A minibinder against acyloxyacyl hydrolase

The binder covers a largely hydrophobic face of acyloxyacyl hydrolase from Persicirhabdus sediminis, made of β-strands, their loops and a helical stretch near the N-terminus. It is a 64-residue minibinder with two helices joined by a loop. Nothing here was measured: both structures and binding effects are computational predictions.

Target: MKTILSPLCATVLVLSSQLANADQWNLGLGYGKQPSANPDQNNSSFDLSYTFYRTSLFDCDNWEFQLGAGYSYLWTDADINEDLHLFSIKTTLRYYFLERDWIRPFLNVTIAPAYMTEDSLGYRRQGSNFIFDDHFGVGAYFGENKDWEVMFSYRHLSNANLSKPNPGIDIPFNLSIGKKF

Starting binder: SREERERSIERRLLNVFIKMFKISMRGIFSDGDDDDDEIEAVLEELPRLLRELRRLRAEIARDA

Each mutant is compared with the reference, the best design up to that point. Mutations are always in the binder.

In helix 1, F17 lies against target F65, T91, T92, L93, V109 and I111, while S24 hydrogen-bonds to target D134. Would F17→S with S24→H raise or lower binding?

Prediction: Lower it, by a wide margin. The mutant has no reliable modelled pose. Stripping an aromatic ring from a hydrophobic patch is a plausible cause, though the histidine may contribute.

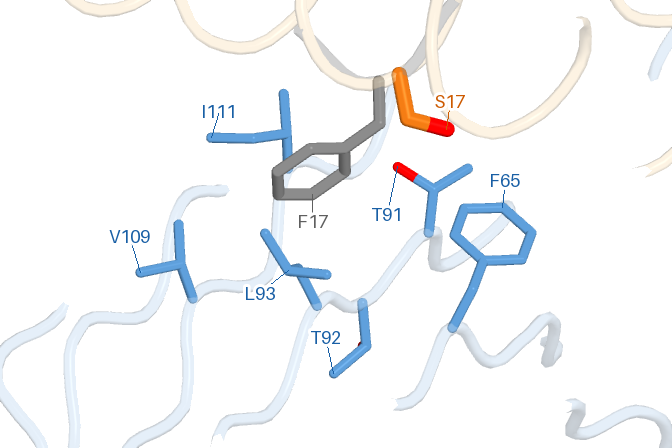
F17→S laid onto the earlier pose near target F65, L93 and I111, with the old side chain gray, the new one orange and target residues blue. Only one of the repeated predictions is pictured each time, with dashes for its possible hydrogen bonds; some don't hold up in repeat predictions, and the text doesn't count them.

E10, in helix 1, hydrogen-bonds to target T55; I39, in helix 2, touches target M1, F132 and L162. Is the mutant with E10→Q and I39→V worse at binding?

Prediction: No, it is better, and becomes the reference. Q10 keeps T55 and adds a hydrogen bond to target Y53, which binder E6 also reaches. V39 retains only L162, while binder I23 picks up F132. The added polar contacts may help, but neither mutation can claim the gain alone.

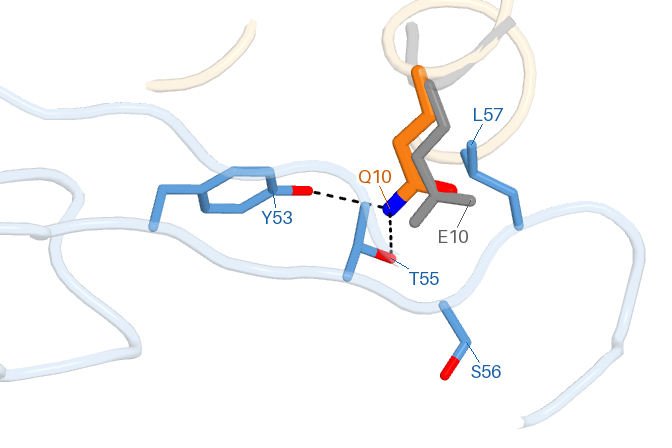
E10→Q beside target Y53 and T55.

I28, in helix 1, has no consistent contact with the target. Imagine changing only I28→Y. How would affinity compare?

Prediction: Roughly unchanged, so isoleucine stays. The tyrosine rests against target H156, but a new contact evidently need not bring a gain.

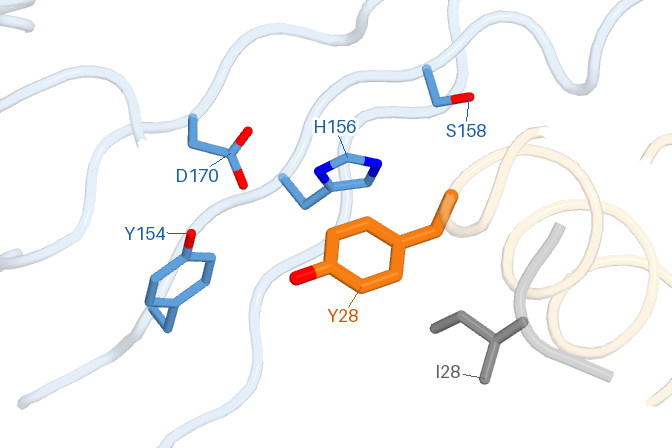
I28→Y near target Y154 and H156, with the old binder laid onto the new pose.

M20, in helix 1, contacts target T91, P113 and F132; P47, in helix 2, leans on target L8. With M20→F and P47→H, is binding increased, decreased or unchanged?

Prediction: Essentially unchanged, and neither is kept. F20 covers the same patch plus target I111, while H47 only grazes target P7 and T11. Both mutations could be neutral, or they could cancel.

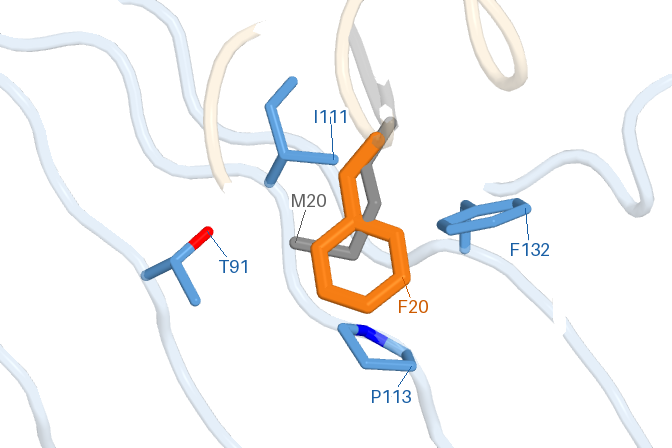
M20→F among target T91, I111, P113 and F132.

The reference thus still has P47 against target L8. Would P47→A alone make binding worse or better?

Prediction: Better, giving a new reference. Alanine merely brushes target A10, although binder V39 regains target F132. The benefit may lie within the binder, since proline disrupts helices and alanine favors them. Histidine also removed the proline, but it favors helices less and came with another mutation.

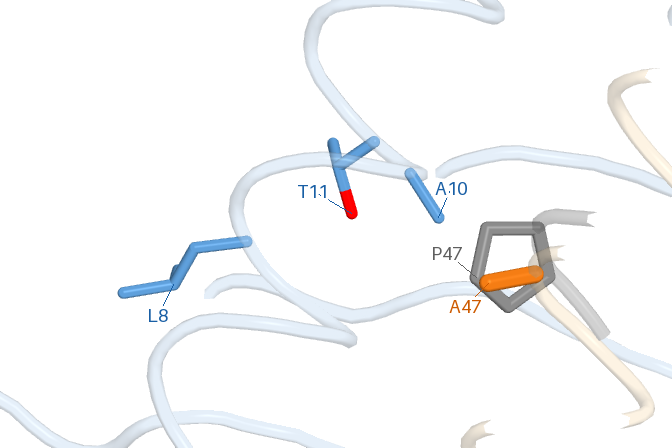
P47→A near target L8, A10 and T11.

In helix 1, L14 touches target L57 and F58, and F17 occupies the patch around target F65, T91 and V109. Does the binder do worse after L14→F and F17→W?

Prediction: No, it binds about the same, and the reference stands. F14 also reaches target L93. W17 loses target T92 but hydrogen-bonds to the T91 backbone, which phenylalanine's side chain cannot do. The larger rings fit, without a net benefit.

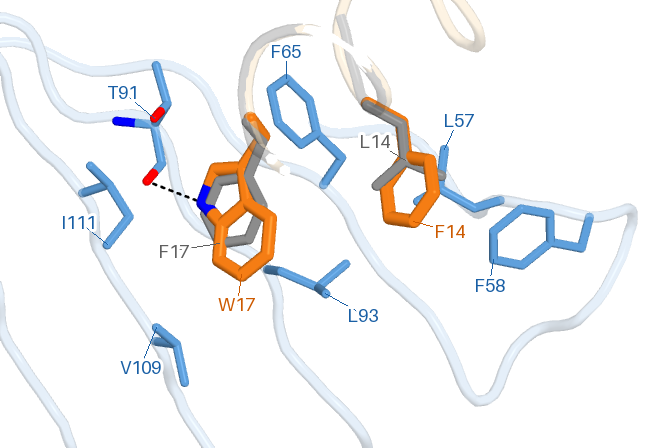
L14→F and F17→W against target L57, F58, F65, T91 and L93.

Now pair F17→W, on that same patch, with D34→G in the loop, where the aspartate rests on target N161. Would this raise or lower binding?

Prediction: Raise it, and both are carried forward. W17 keeps all the phenylalanine's contacts and hydrogen-bonds to the backbone of target T91 and V109. G34 forms a backbone-to-backbone hydrogen bond with N161, perhaps helped by glycine's flexibility. Binder V39 and L46 gain target F130 and T91, respectively. Since tryptophan brought no gain alongside F14, we cannot credit it alone.

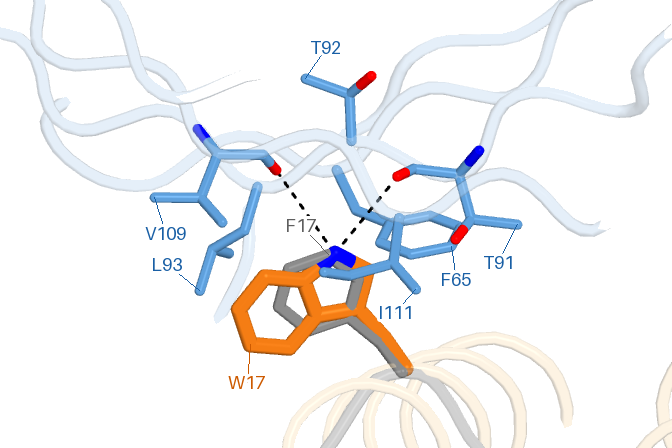
F17→W among target F65, T91, T92, L93, V109 and I111.

R54, in helix 2, lies against L15 in the target's helical stretch. Is the R54→F mutant worse at binding?

Prediction: No, the two are comparable, and arginine stays. The ring adds target L19 and F52, but binder R57 loses L19 and W17 loses its bond to V109. Gains and losses may offset each other.

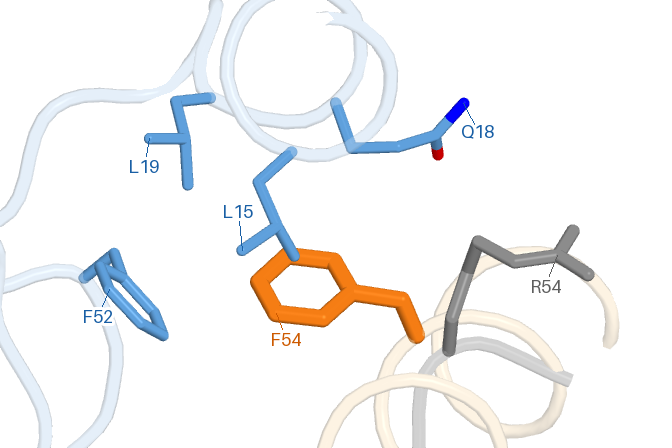
R54→F beside target L15, L19 and F52.

Further along helix 2, R57 rests on target L19. How would affinity compare after R57→L?

Prediction: Much the same, so the reference holds. Leucine makes only glancing contact with target L19 and Y53, and W17 again loses its V109 bond. Neither that bond nor the arginine's charge seems essential.

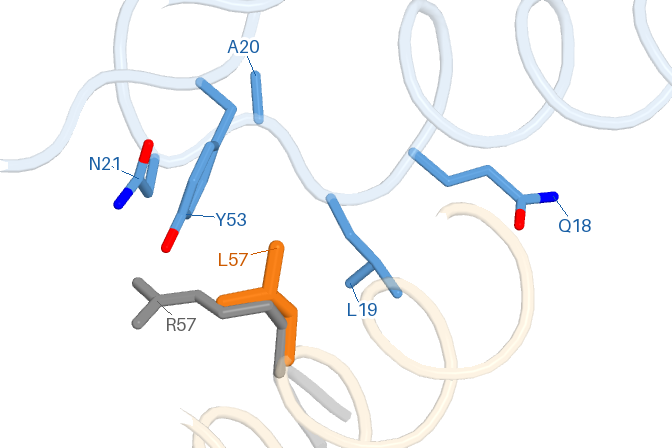
R57→L near target L19 and Y53.

Q10 hydrogen-bonds to target Y53 and T55. Does Q10→D leave binding increased, decreased or unchanged?

Prediction: Unchanged, and glutamine is retained. The shorter, charged aspartate keeps both partners, whose hydroxyl groups can donate hydrogen bonds to either side chain.

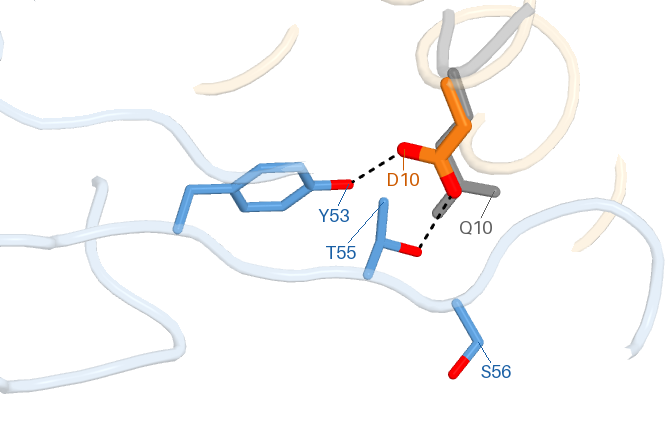
Q10→D beside target Y53 and T55.

In helix 2, V39 nestles against target F130, F132 and L162, and L53 touches target Y53. Would V39→W with L53→Y make binding worse or better?

Prediction: Worse, so both are dropped. W39 adds target L5 and P113, and the new tyrosine reaches target L19 and hydrogen-bonds to target Y53. Yet binder E6 and Q10 lose their bonds to that same residue, and binder L13 loses target L67. The added bulk may shift helix 1, though we cannot tell which mutation is responsible.

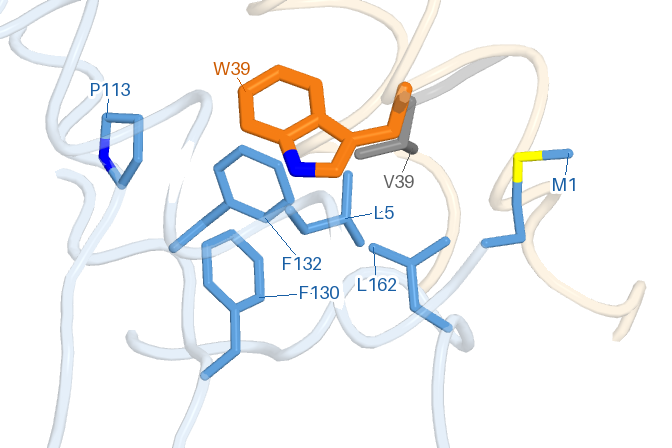
V39→W near target L5, P113, F130, F132 and L162.

In the current reference, I28 does touch target H156, and R54 remains on target L15. Does the binder do worse after I28→S and R54→Y?

Prediction: No, it binds about as well, and neither is adopted. Serine hydrogen-bonds to H156, while tyrosine only skims target L15 and Q18. Both positions appear permissive.

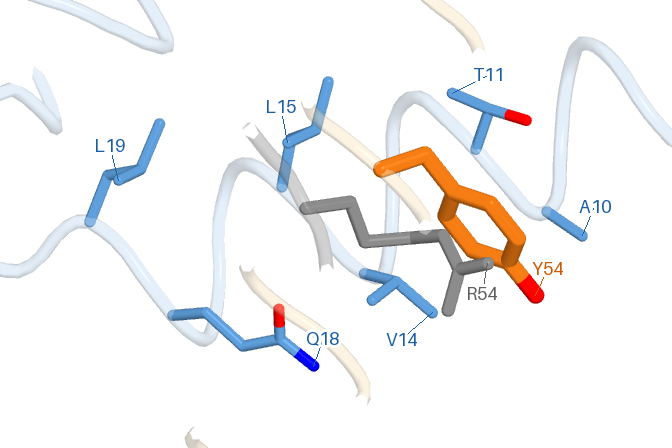
R54→Y near target L15 and Q18.

Q10→V removes the side chain that bonds to target Y53 and T55, and R54→A shortens the one on L15. Together, would they raise or lower binding?

Prediction: Neither, and the reference remains. V10 rests on Y53 and T55 without hydrogen bonds, and A54 still touches L15. Binder L13 loses target L67, and W17 loses T92 and its V109 bond. Hydrogen bonding at position 10 therefore looks dispensable, which cautions against crediting it for the earlier gain.

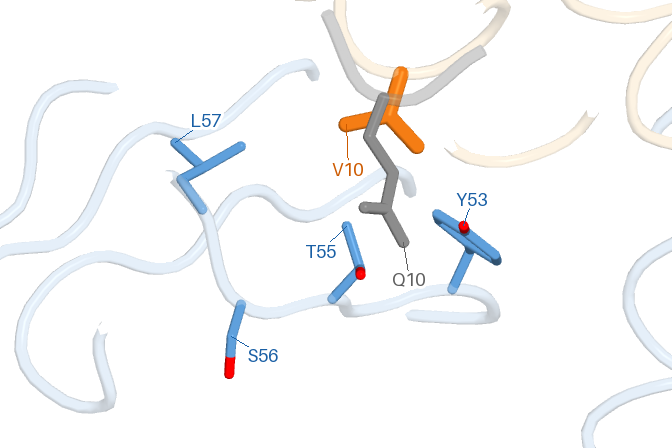
Q10→V beside target Y53 and T55.

Consider R54→H alone, again replacing the arginine on target L15. Is this mutant worse at binding?

Prediction: No, it is comparable, and arginine is kept. Histidine leaves L15 and just brushes target L19. With such different side chains tolerated, position 54 probably contributes little.

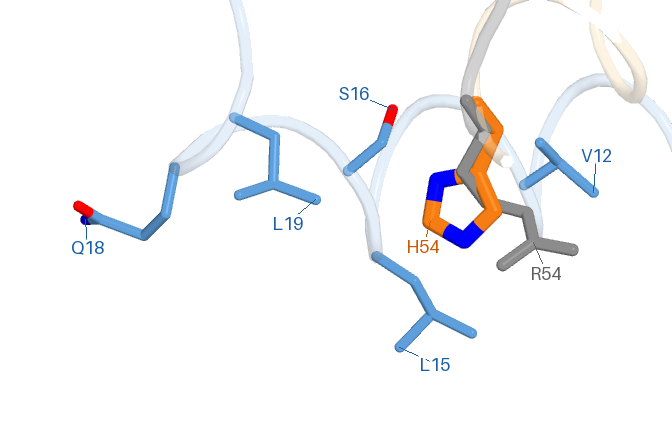
R54→H near target L15, Q18 and L19.

W17 spans the patch from target F65 to I111 and bonds to the strand backbone; L50, in helix 2, touches target L67. How would affinity compare after W17→V and L50→Y?

Prediction: Far lower, and both are discarded. Valine holds only F65 and T91, with no backbone bonds. Y50 moves to target L19 and F52, and binder R57 loses L19. The tyrosine may share the blame, but the result echoes the serine mutant and suggests that position 17 needs a large ring.

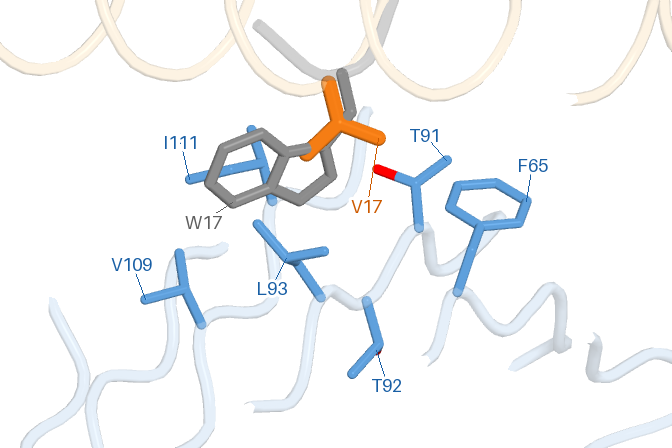
W17→V among target F65, T91, L93, V109 and I111.

The best design overall carries E10→Q, F17→W, D34→G, I39→V and P47→A. It has a confidently modelled interface and is predicted to bind far better than the start.

Final binder: SREERERSIQRRLLNVWIKMFKISMRGIFSDGDGDDDEVEAVLEELARLLRELRRLRAEIARDA

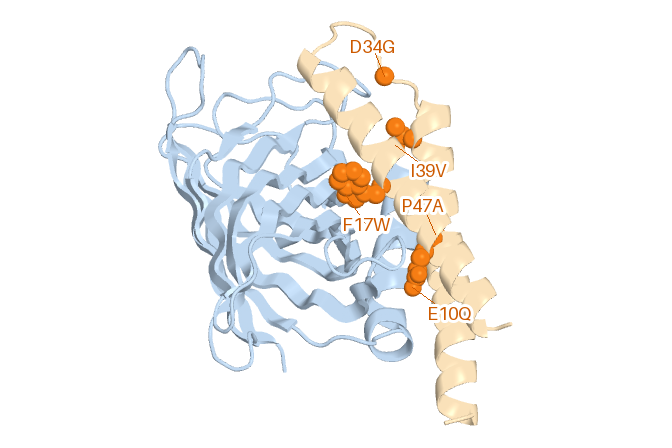
The final complex, with the target pale blue, the binder pale orange and side chains that differ from the start as orange spheres.

What does this target want? The predictions favor a large aromatic at binder position 17, covering target F65, T91, L93, V109 and I111. Hydrophobic L13, L14, M20, F21, I23 and M25 extend that binder face, and S24 bonds to target D134, although none of these was tested alone. In helix 2, the favored design has compact V39 against target F130, F132 and L162, and helix-forming alanine at 47. Its loop, with glycine at 34, offers backbone hydrogen bonds to target N161 and a salt bridge from binder D33 to target K164.

Binder positions 10, 28, 54 and 57 accept varied chemistry with little predicted effect. The predictions argue against proline at 47 and, from paired mutations, against small residues at 17 or bulky aromatics at 39 and 53 together. Extra contacts alone are no assurance of stronger predicted binding.